The binder covers a mostly helical surface of the FAD assembly factor SdhE, where acidic side chains lie among small nonpolar patches. It meets this surface with its second and third helices and the loop between them.

Target sequence: MTHDLDITRKRLAMRSMRRGIKEMDLILSAFAKARLAEYDAEDLRTYEDLMEESDLDIYRWVSGQAEAPARFAPMVADISVLAEGLTRPRGD

Starting binder: GPEEEERRRQRILKRIARGVVRGRKAFLRRLEREGASPRLQRNVRMTITSLETLIENENLTAQQIARLLIMNLNAFVAVVEDALQ

Modelled complex:
């Protein structure tokens, strides 16, 4: 387990928490906890690039209101699955 | 009644998703044997993991499952199209 990947994962988790849109903060923070430990360096790099996009664009892609660019499409679809499971009110 | 219909639709959609997982895993195994690019293999694997997460979630409505399946299929198409270029 490389020290550099652990540092990168911590940095990206912090960036996932500071988006400025409350719903995106929740979604991306939960996604980071659930997935980033499983990503290899290339996938972490793709996630880092995604975090450079605007919060509004990411929200539109994750919610299905617009199609994500091809380079992000698998990751956005993965985020969408976790978003639906994590932010939906339960029937309690 | 409406709740029974909703539960039936959820079951049908998840059965479809499980079939897609099986076919996509077979496709990934072929990609691995043929030495396809690591990028293509990673992207296909990511779409499989997403579907497995979707299938395991007991709290999704049928409409949500359908939407997520469509997004996953579109992502898979994008992955394959990117690899052809």
């Amino acid at each position: 387990m490389t020290h550099d990947l652990d540092i990168t994962r911590k940095r990206l988790a912090m960036r996932s928490m500071r988006r400025g849109i409350k719903e995106m903060d929740l979604i991306l923070s939960a996604f980071a906890k659930a997935r980033l430990a499983e990503y290899d360096a290339e996938d972490l790099r793709t996630y880092e690039d995604l975090m450079e996009e605007s919060d509004l664009d990411i929200y539109r892609w994750v919610s299905g209101q617009a199609e994500a660019p091809a380079r992000f499409a698998p990751m956005v679809a993965d985020i969408s699955v976790l978003a639906e499971g994590l932010t939906r009110p339960r029937g309690d | 009644g409406p709740e029974e219909e909703e539960r039936r639709r959820q079951r049908i959609l998840k059965r479809i998703a499980r079939g897609v997982v099986r076919g996509r895993k077979a496709f990934l195994r072929r990609l691995e044997r043929e030495g396809a690019s690591p990028r293509l293999q990673r992207n296909v694997r990511m779409t499989i993991t997403s579907l497995e997460t979707l299938i395991e979630n007991e709290n999704l409505t049928a409409q949500q499952i359908a939407r997520l399946l469509i997004m996953n299929l579109n992502a898979f198409v994008a992955v394959v199209e990117d690899a052809l270029q």

All structures and binding changes here are computed predictions, not measurements. Each round makes replacements in the reference, the best binder so far.

Problem: In round 1, is the L54Q+N57H variant predicted to bind more tightly than the starting design?

Solution: No, far less tightly. Binder Leu54 in helix 2 originally rests against target Val81, while loop residue Asn57 grazes target Gly85. The variant has no reliable placement. Putting polar glutamine against valine may be costly, but the histidine could also be responsible.

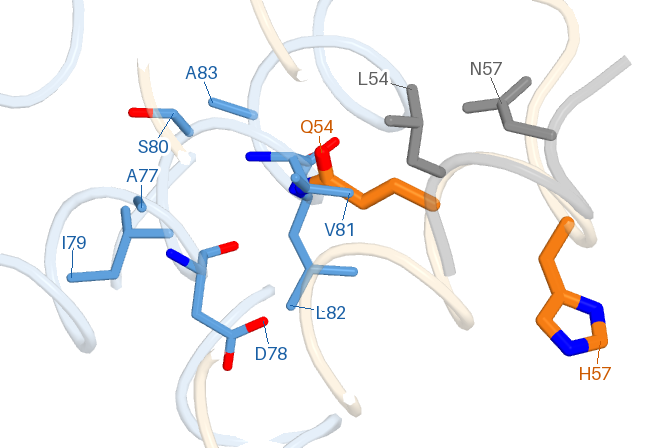
L54Q+N57H on the earlier pose near target Asp78, Ser80 and Val81, with old side chains gray, new ones orange and target residues blue. These views use one predicted model apiece and draw its polar contacts as dashes; only those that persist from model to model count as bonds in the text.

Problem: Does R42K+R67I bring about stronger predicted binding?

Solution: No, binding weakens sharply, and the pose becomes uncertain. Binder Arg42 forms salt bridges with target Asp40, Glu42 and Asp43. Binder Arg67 pairs with target Glu84 and hydrogen-bonds to the target's Ser63 backbone. Lysine keeps the charge but lacks arginine's broad bonding tip, and isoleucine offers neither, so either may hurt.

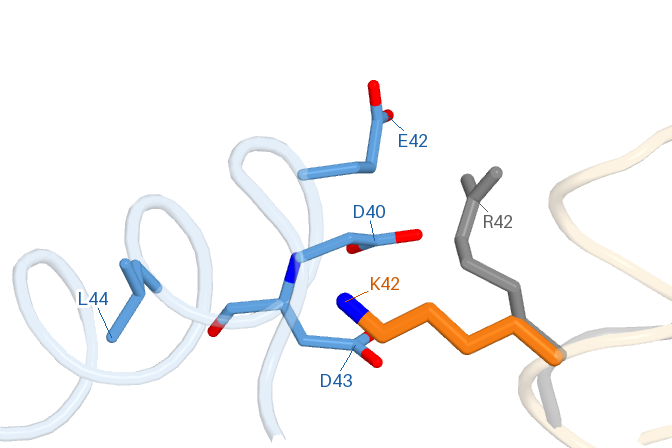
R42K on the earlier pose, beside target Asp40, Glu42 and Asp43.

Problem: Does the M46I+M71K variant lose predicted affinity?

Solution: No, it gains affinity and becomes the reference. Binder Ile46 keeps methionine's contacts with target Pro74 and Met75, giving up Tyr39 and Asp43. In helix 3, binder Met71 lies against target Gly64 and Ser80; its successor Lys71 lies along target Ala77 and Ser80, hydrogen-bonding to Ser80 and the backbone of Trp61 and Val62. An amine reaching backbone oxygens plausibly helps, though neither replacement is tested alone.

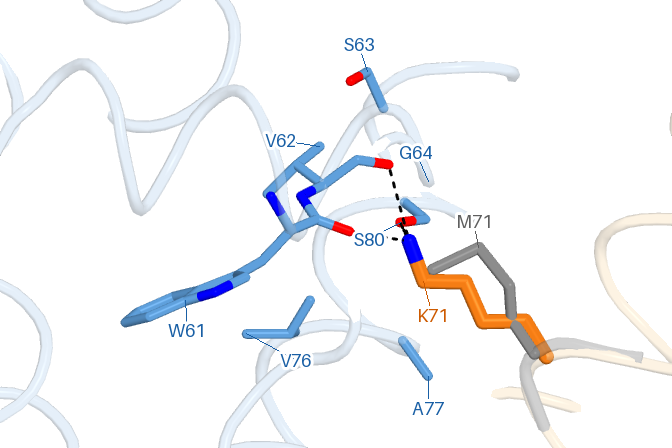
M71K among target Trp61, Val62, Ala77 and Ser80.

Problem: How does R45H+K71W stack up against the reference on predicted binding?

Solution: Far behind it, with no dependable pose. Binder Arg45 has no lasting target contact, so suspicion falls on position 71, where bulky tryptophan probably cannot reproduce lysine's hydrogen bonds.

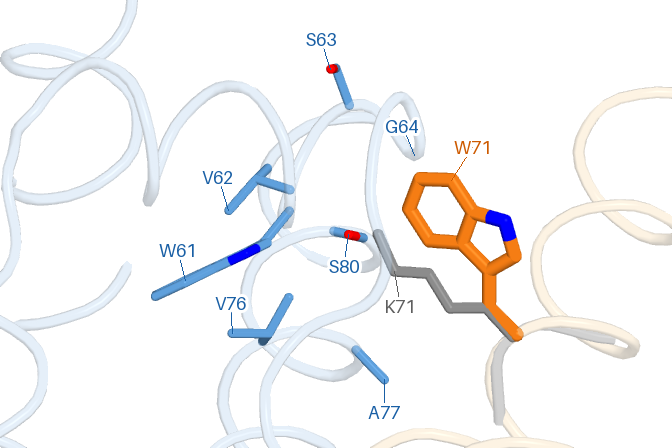
K71W on the earlier pose, near target Trp61, Val62 and Ser80.

Problem: In round 5, is R67S+K71L expected to bind more tightly than the reference?

Solution: No, much less tightly, and its placement is unclear. Serine cannot keep binder Arg67's salt bridge to target Glu84, and leucine lacks the amine of binder Lys71. Removing these polar anchors from helix 3 is a likely cause.

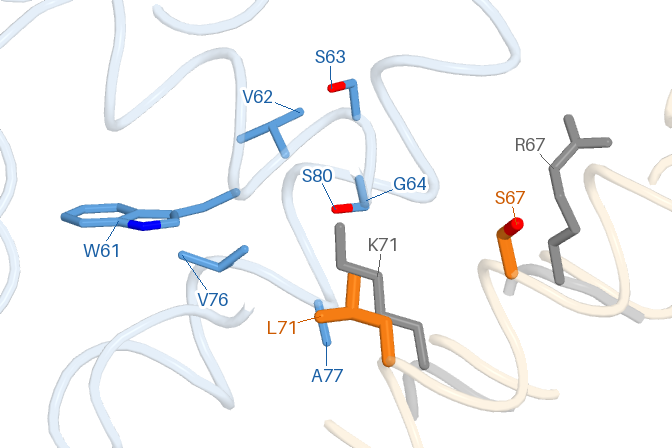
R67S+K71L with target Trp61, Val62, Ser63 and Ser80.

Problem: Does S50A+N57H strengthen modelled binding?

Solution: No, binding weakens greatly, leaving no trustworthy pose. Alanine removes the hydroxyl through which binder Ser50 bonds to target Asp78, and histidine adds bulk near target Gly85. N57H also features in round 1, which makes it a suspect without isolating it.

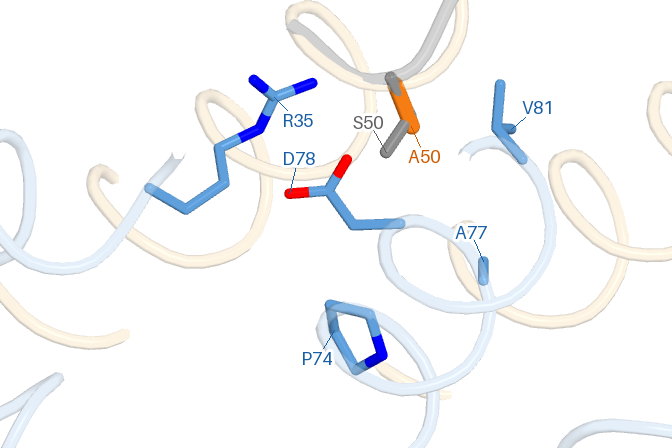
S50A near target Arg35, Asp78 and Val81.

Problem: Does N74K+D82E cost the binder predicted affinity?

Solution: No, affinity rises, and both replacements carry forward. Neither original helix 3 residue holds a steady contact. Binder Lys74 now forms a salt bridge with target Glu67, while binder Glu82 only brushes target Ala70 and Arg71. The new charge pair seems the likelier contributor, although the effects are not separated.

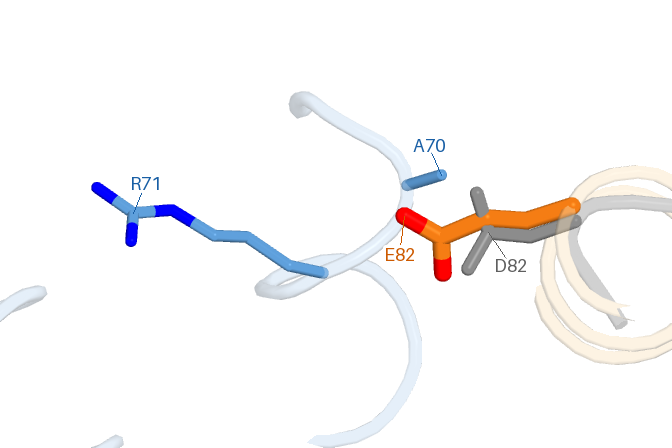
D82E beside target Ala70 and Arg71.

Problem: Where does N57S stand against the reference on computed binding?

Solution: Ahead of it, so serine stays. Binder Asn57 grazes target Gly85, whereas Ser57 has no persistent contact. Elsewhere, binder Asn59 gains a hydrogen bond to the Gly85 backbone, and binder Leu54 regains contact with target Val81. The smaller residue may help indirectly by letting the loop settle.

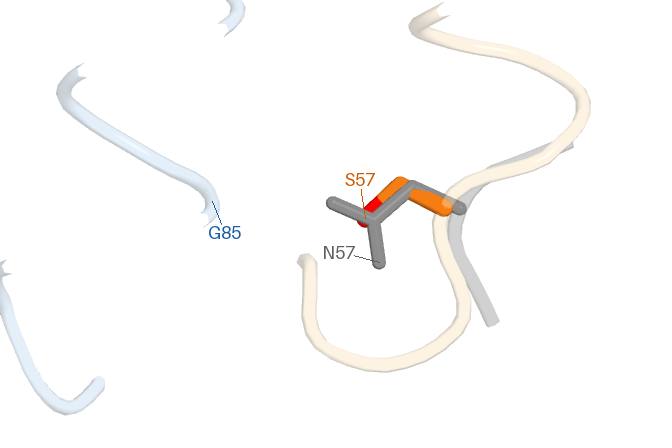
N57S beside target Gly85.

Problem: In round 9, does the S50N variant bind more tightly in the prediction?

Solution: No, far less tightly, with no settled placement. Binder Ser50 sits against target Asp78 and hydrogen-bonds to it. Asparagine can also donate hydrogen bonds, so the trouble may be its larger size.

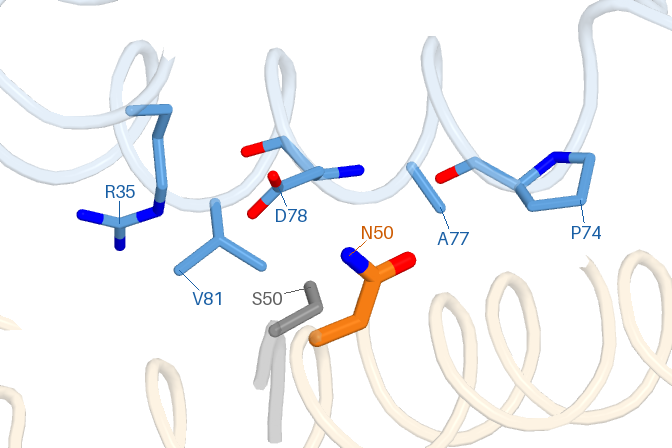
S50N near target Arg35, Asp78 and Val81.

Problem: Does Q63E+Q64I lead to stronger predicted binding?

Solution: No, binding weakens markedly. Binder position 63 has no steady contact before or after. Binder Gln64 hydrogen-bonds to target Glu84, while Ile64 merely leans on target Glu84 and Arg88. The lost bond may matter, as may extra negative charge near an acidic surface.

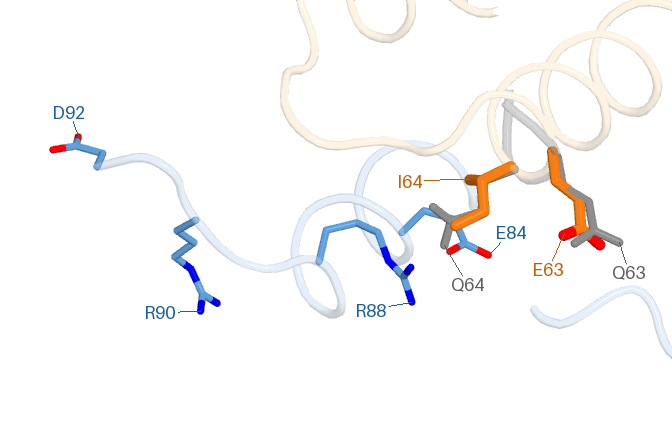
Q63E+Q64I with target Glu84 and Arg88.

Problem: Is the R24L+T47I variant predicted to lose affinity?

Solution: No, it gains, and takes over as the reference. Binder Thr47 only skims target Pro74, but Ile47 packs against its nonpolar ring. Binder position 24, in helix 1, makes no steady contact either way. Binder Thr49 also gains contact with target Arg35, while binder Arg42 loses its salt bridge to target Asp40 and binder Ser50 its hydrogen bond to target Asp78. Better packing may outweigh those losses, though R24L could contribute indirectly.

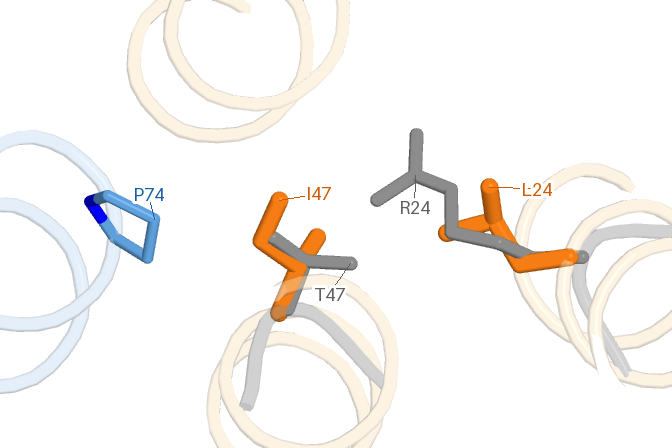
R24L+T47I with target Pro74.

Problem: How does N43D compare with the reference on modelled binding?

Solution: It falls far behind. Binder Asn43 rests on target Pro74, but the variant adopts a different pose, with Asp43 touching target Leu56 and forming a salt bridge with target Arg60. Negative charge may be unwelcome at the original site, and a new salt bridge need not mean a better interface.

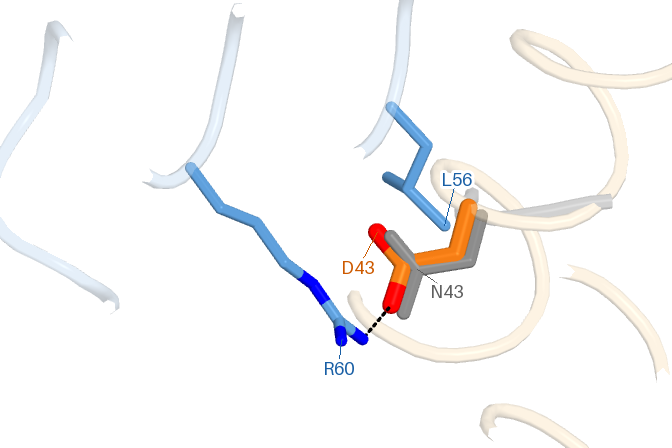
N43D by target Leu56 and Arg60, with the old binder laid onto the new pose.

Problem: In round 13, is L60F+L68F predicted to bind more tightly?

Solution: No, much less tightly, and no reliable pose emerges. Binder Leu60 touches target Glu84, and binder Leu68 fits against target Ser80, Val81 and Glu84. Phenylalanine is also nonpolar, so size or shape is the probable difficulty at one or both sites.

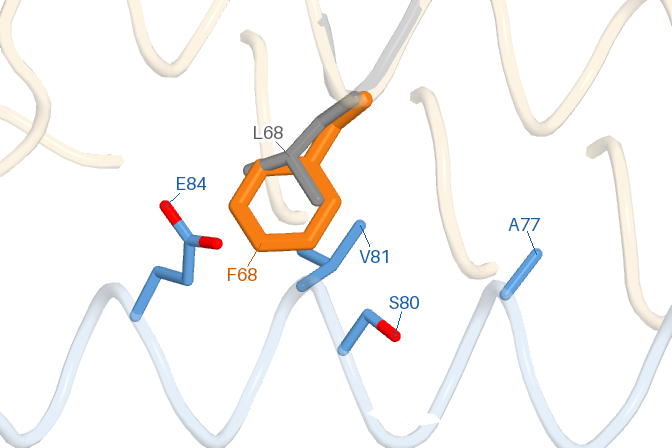
L68F on the earlier pose, against target Ser80, Val81 and Glu84.

Problem: Does T53D produce stronger computed binding?

Solution: No, binding weakens greatly. Binder Thr53 hydrogen-bonds to target Arg35 and touches target Val81. Aspartate forms a salt bridge with Arg35, but loses the valine contact and sits close to target Asp78 as the pose shifts. Repulsion and lost packing probably outweigh the new attraction.

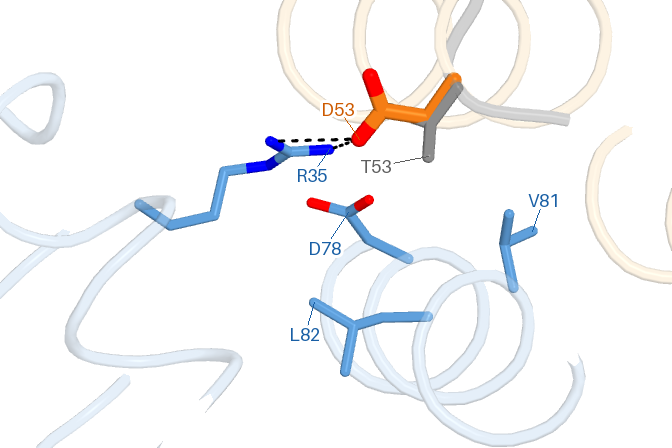
T53D among target Arg35, Asp78 and Val81.

Problem: Does the L68G+E82D variant lose predicted affinity?

Solution: Yes, a great deal, and its pose is uncertain. Glycine removes the binder side chain that covers target Ser80, Val81 and Glu84, and may loosen helix 3. Binder Glu82 hardly reaches target Arg71, so shortening it seems the lesser change.

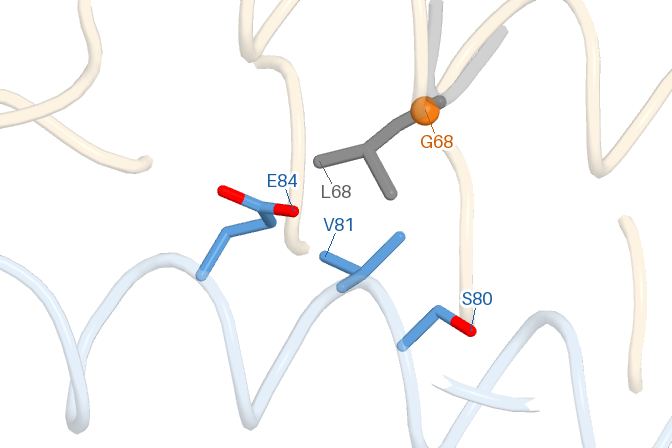
L68G beside target Ser80, Val81 and Glu84.

Problem: How does R42V+N43G fare against the reference on predicted binding?

Solution: It lands far behind, without a convincing placement. Valine cannot keep binder Arg42's salt bridge to target Asp43, and glycine removes the side chain resting on target Pro74. Both also favor helices less, so contacts and helix stability may suffer together.

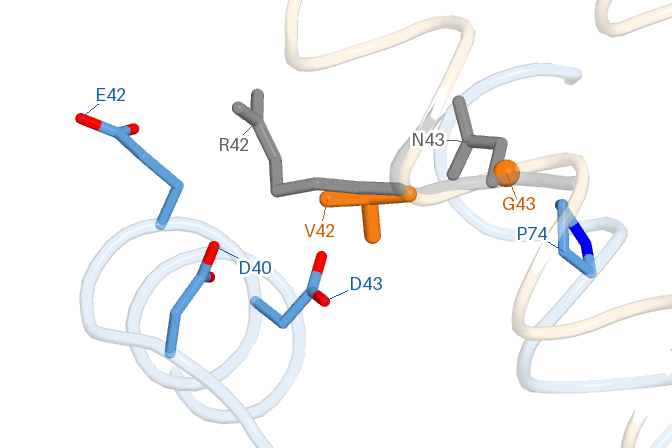
R42V+N43G on the earlier pose, near target Glu42, Asp43 and Pro74.

Problem: In round 17, is S50A alone expected to tighten binding?

Solution: No, it binds about as tightly, and the reference keeps serine. Binder Ala50 touches target Asp78 as Ser50 does, although binder Leu54 loses contact with target Val81. Serine's hydrogen bond is already absent in this reference, so smallness appears sufficient. That bond is still present in round 6, whose cause therefore stays open.

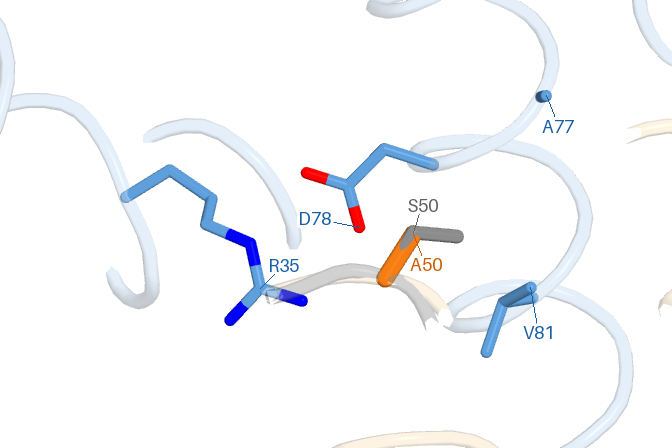
S50A with target Arg35, Asp78 and Val81.

Problem: Does L60K+K71A bring about stronger modelled binding?

Solution: No, binding drops steeply, and the pose is unresolved. Lysine in place of binder Leu60 could in principle pair with target Glu84, but alanine removes binder Lys71's bonds to target Trp61, Val62 and Ser80. The result fits the other losses of Lys71, each also accompanied by a second replacement.

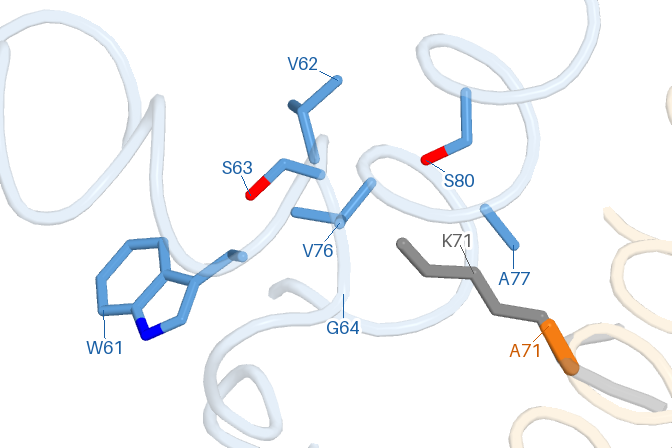
K71A on the earlier pose, near target Trp61, Val62 and Ser80.

Problem: Does S50A+Q64I give up predicted affinity?

Solution: Yes, much is lost, along with any dependable pose. Since S50A alone is roughly neutral, Q64I is the likely cause. As in round 10, isoleucine cannot supply binder Gln64's hydrogen bond to target Glu84.

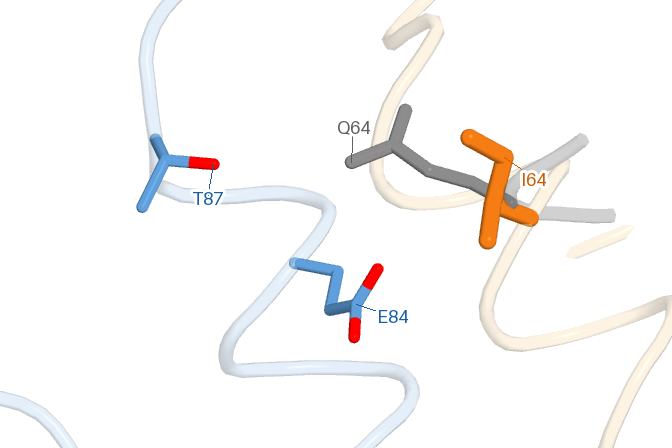
Q64I on the earlier pose, beside target Glu84 and Thr87.

The best design comes from round 11. It carries R24L+M46I+T47I+N57S+M71K+N74K+D82E and is predicted to bind far better than the start, with a confidently modelled interface.

Final binder: GPEEEERRRQRILKRIARGVVRGLKAFLRRLEREGASPRLQRNVRIIITSLETLIESENLTAQQIARLLIKNLKAFVAVVEEALQ

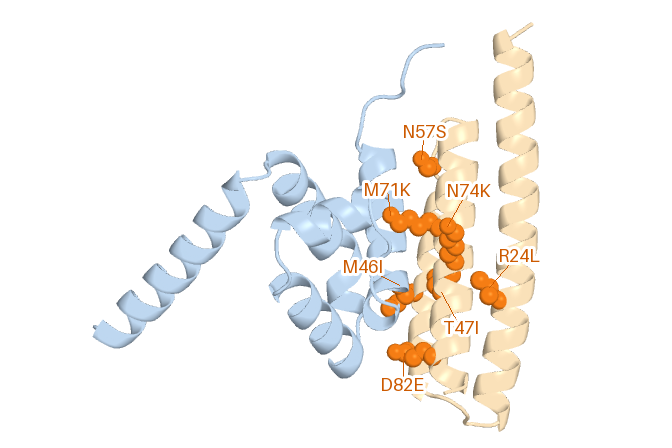
The final complex, with the target pale blue, the binder pale orange and side chains that differ from the start as orange spheres.

Along binder helix 2, the predictions favor nonpolar Ile46 and Ile47 with neutral Asn43 around target Pro74, and positive Arg42 facing target Asp43. Binder position 50 does best with a small side chain against target Asp78, and binder Thr53 suits the mixed surface of target Arg35 and Val81. In the binder's loop, small Ser57 is favored.

Along helix 3, the favored binder offers Gln64 and Arg67 to target Glu84, Lys74 to target Glu67, and Lys71 to target Ser80 and the backbone of Trp61 and Val62. Binder leucines 54, 60 and 68 supply packing around target Val81 and Glu84.

Many of these preferences rest on paired replacements. With that caution, the predictions argue against acidic residues at binder positions 43 and 53, extra bulk at 50, large changes to the contacting leucines, and nonpolar substitutes for the polar anchors at 42, 64, 67 and 71.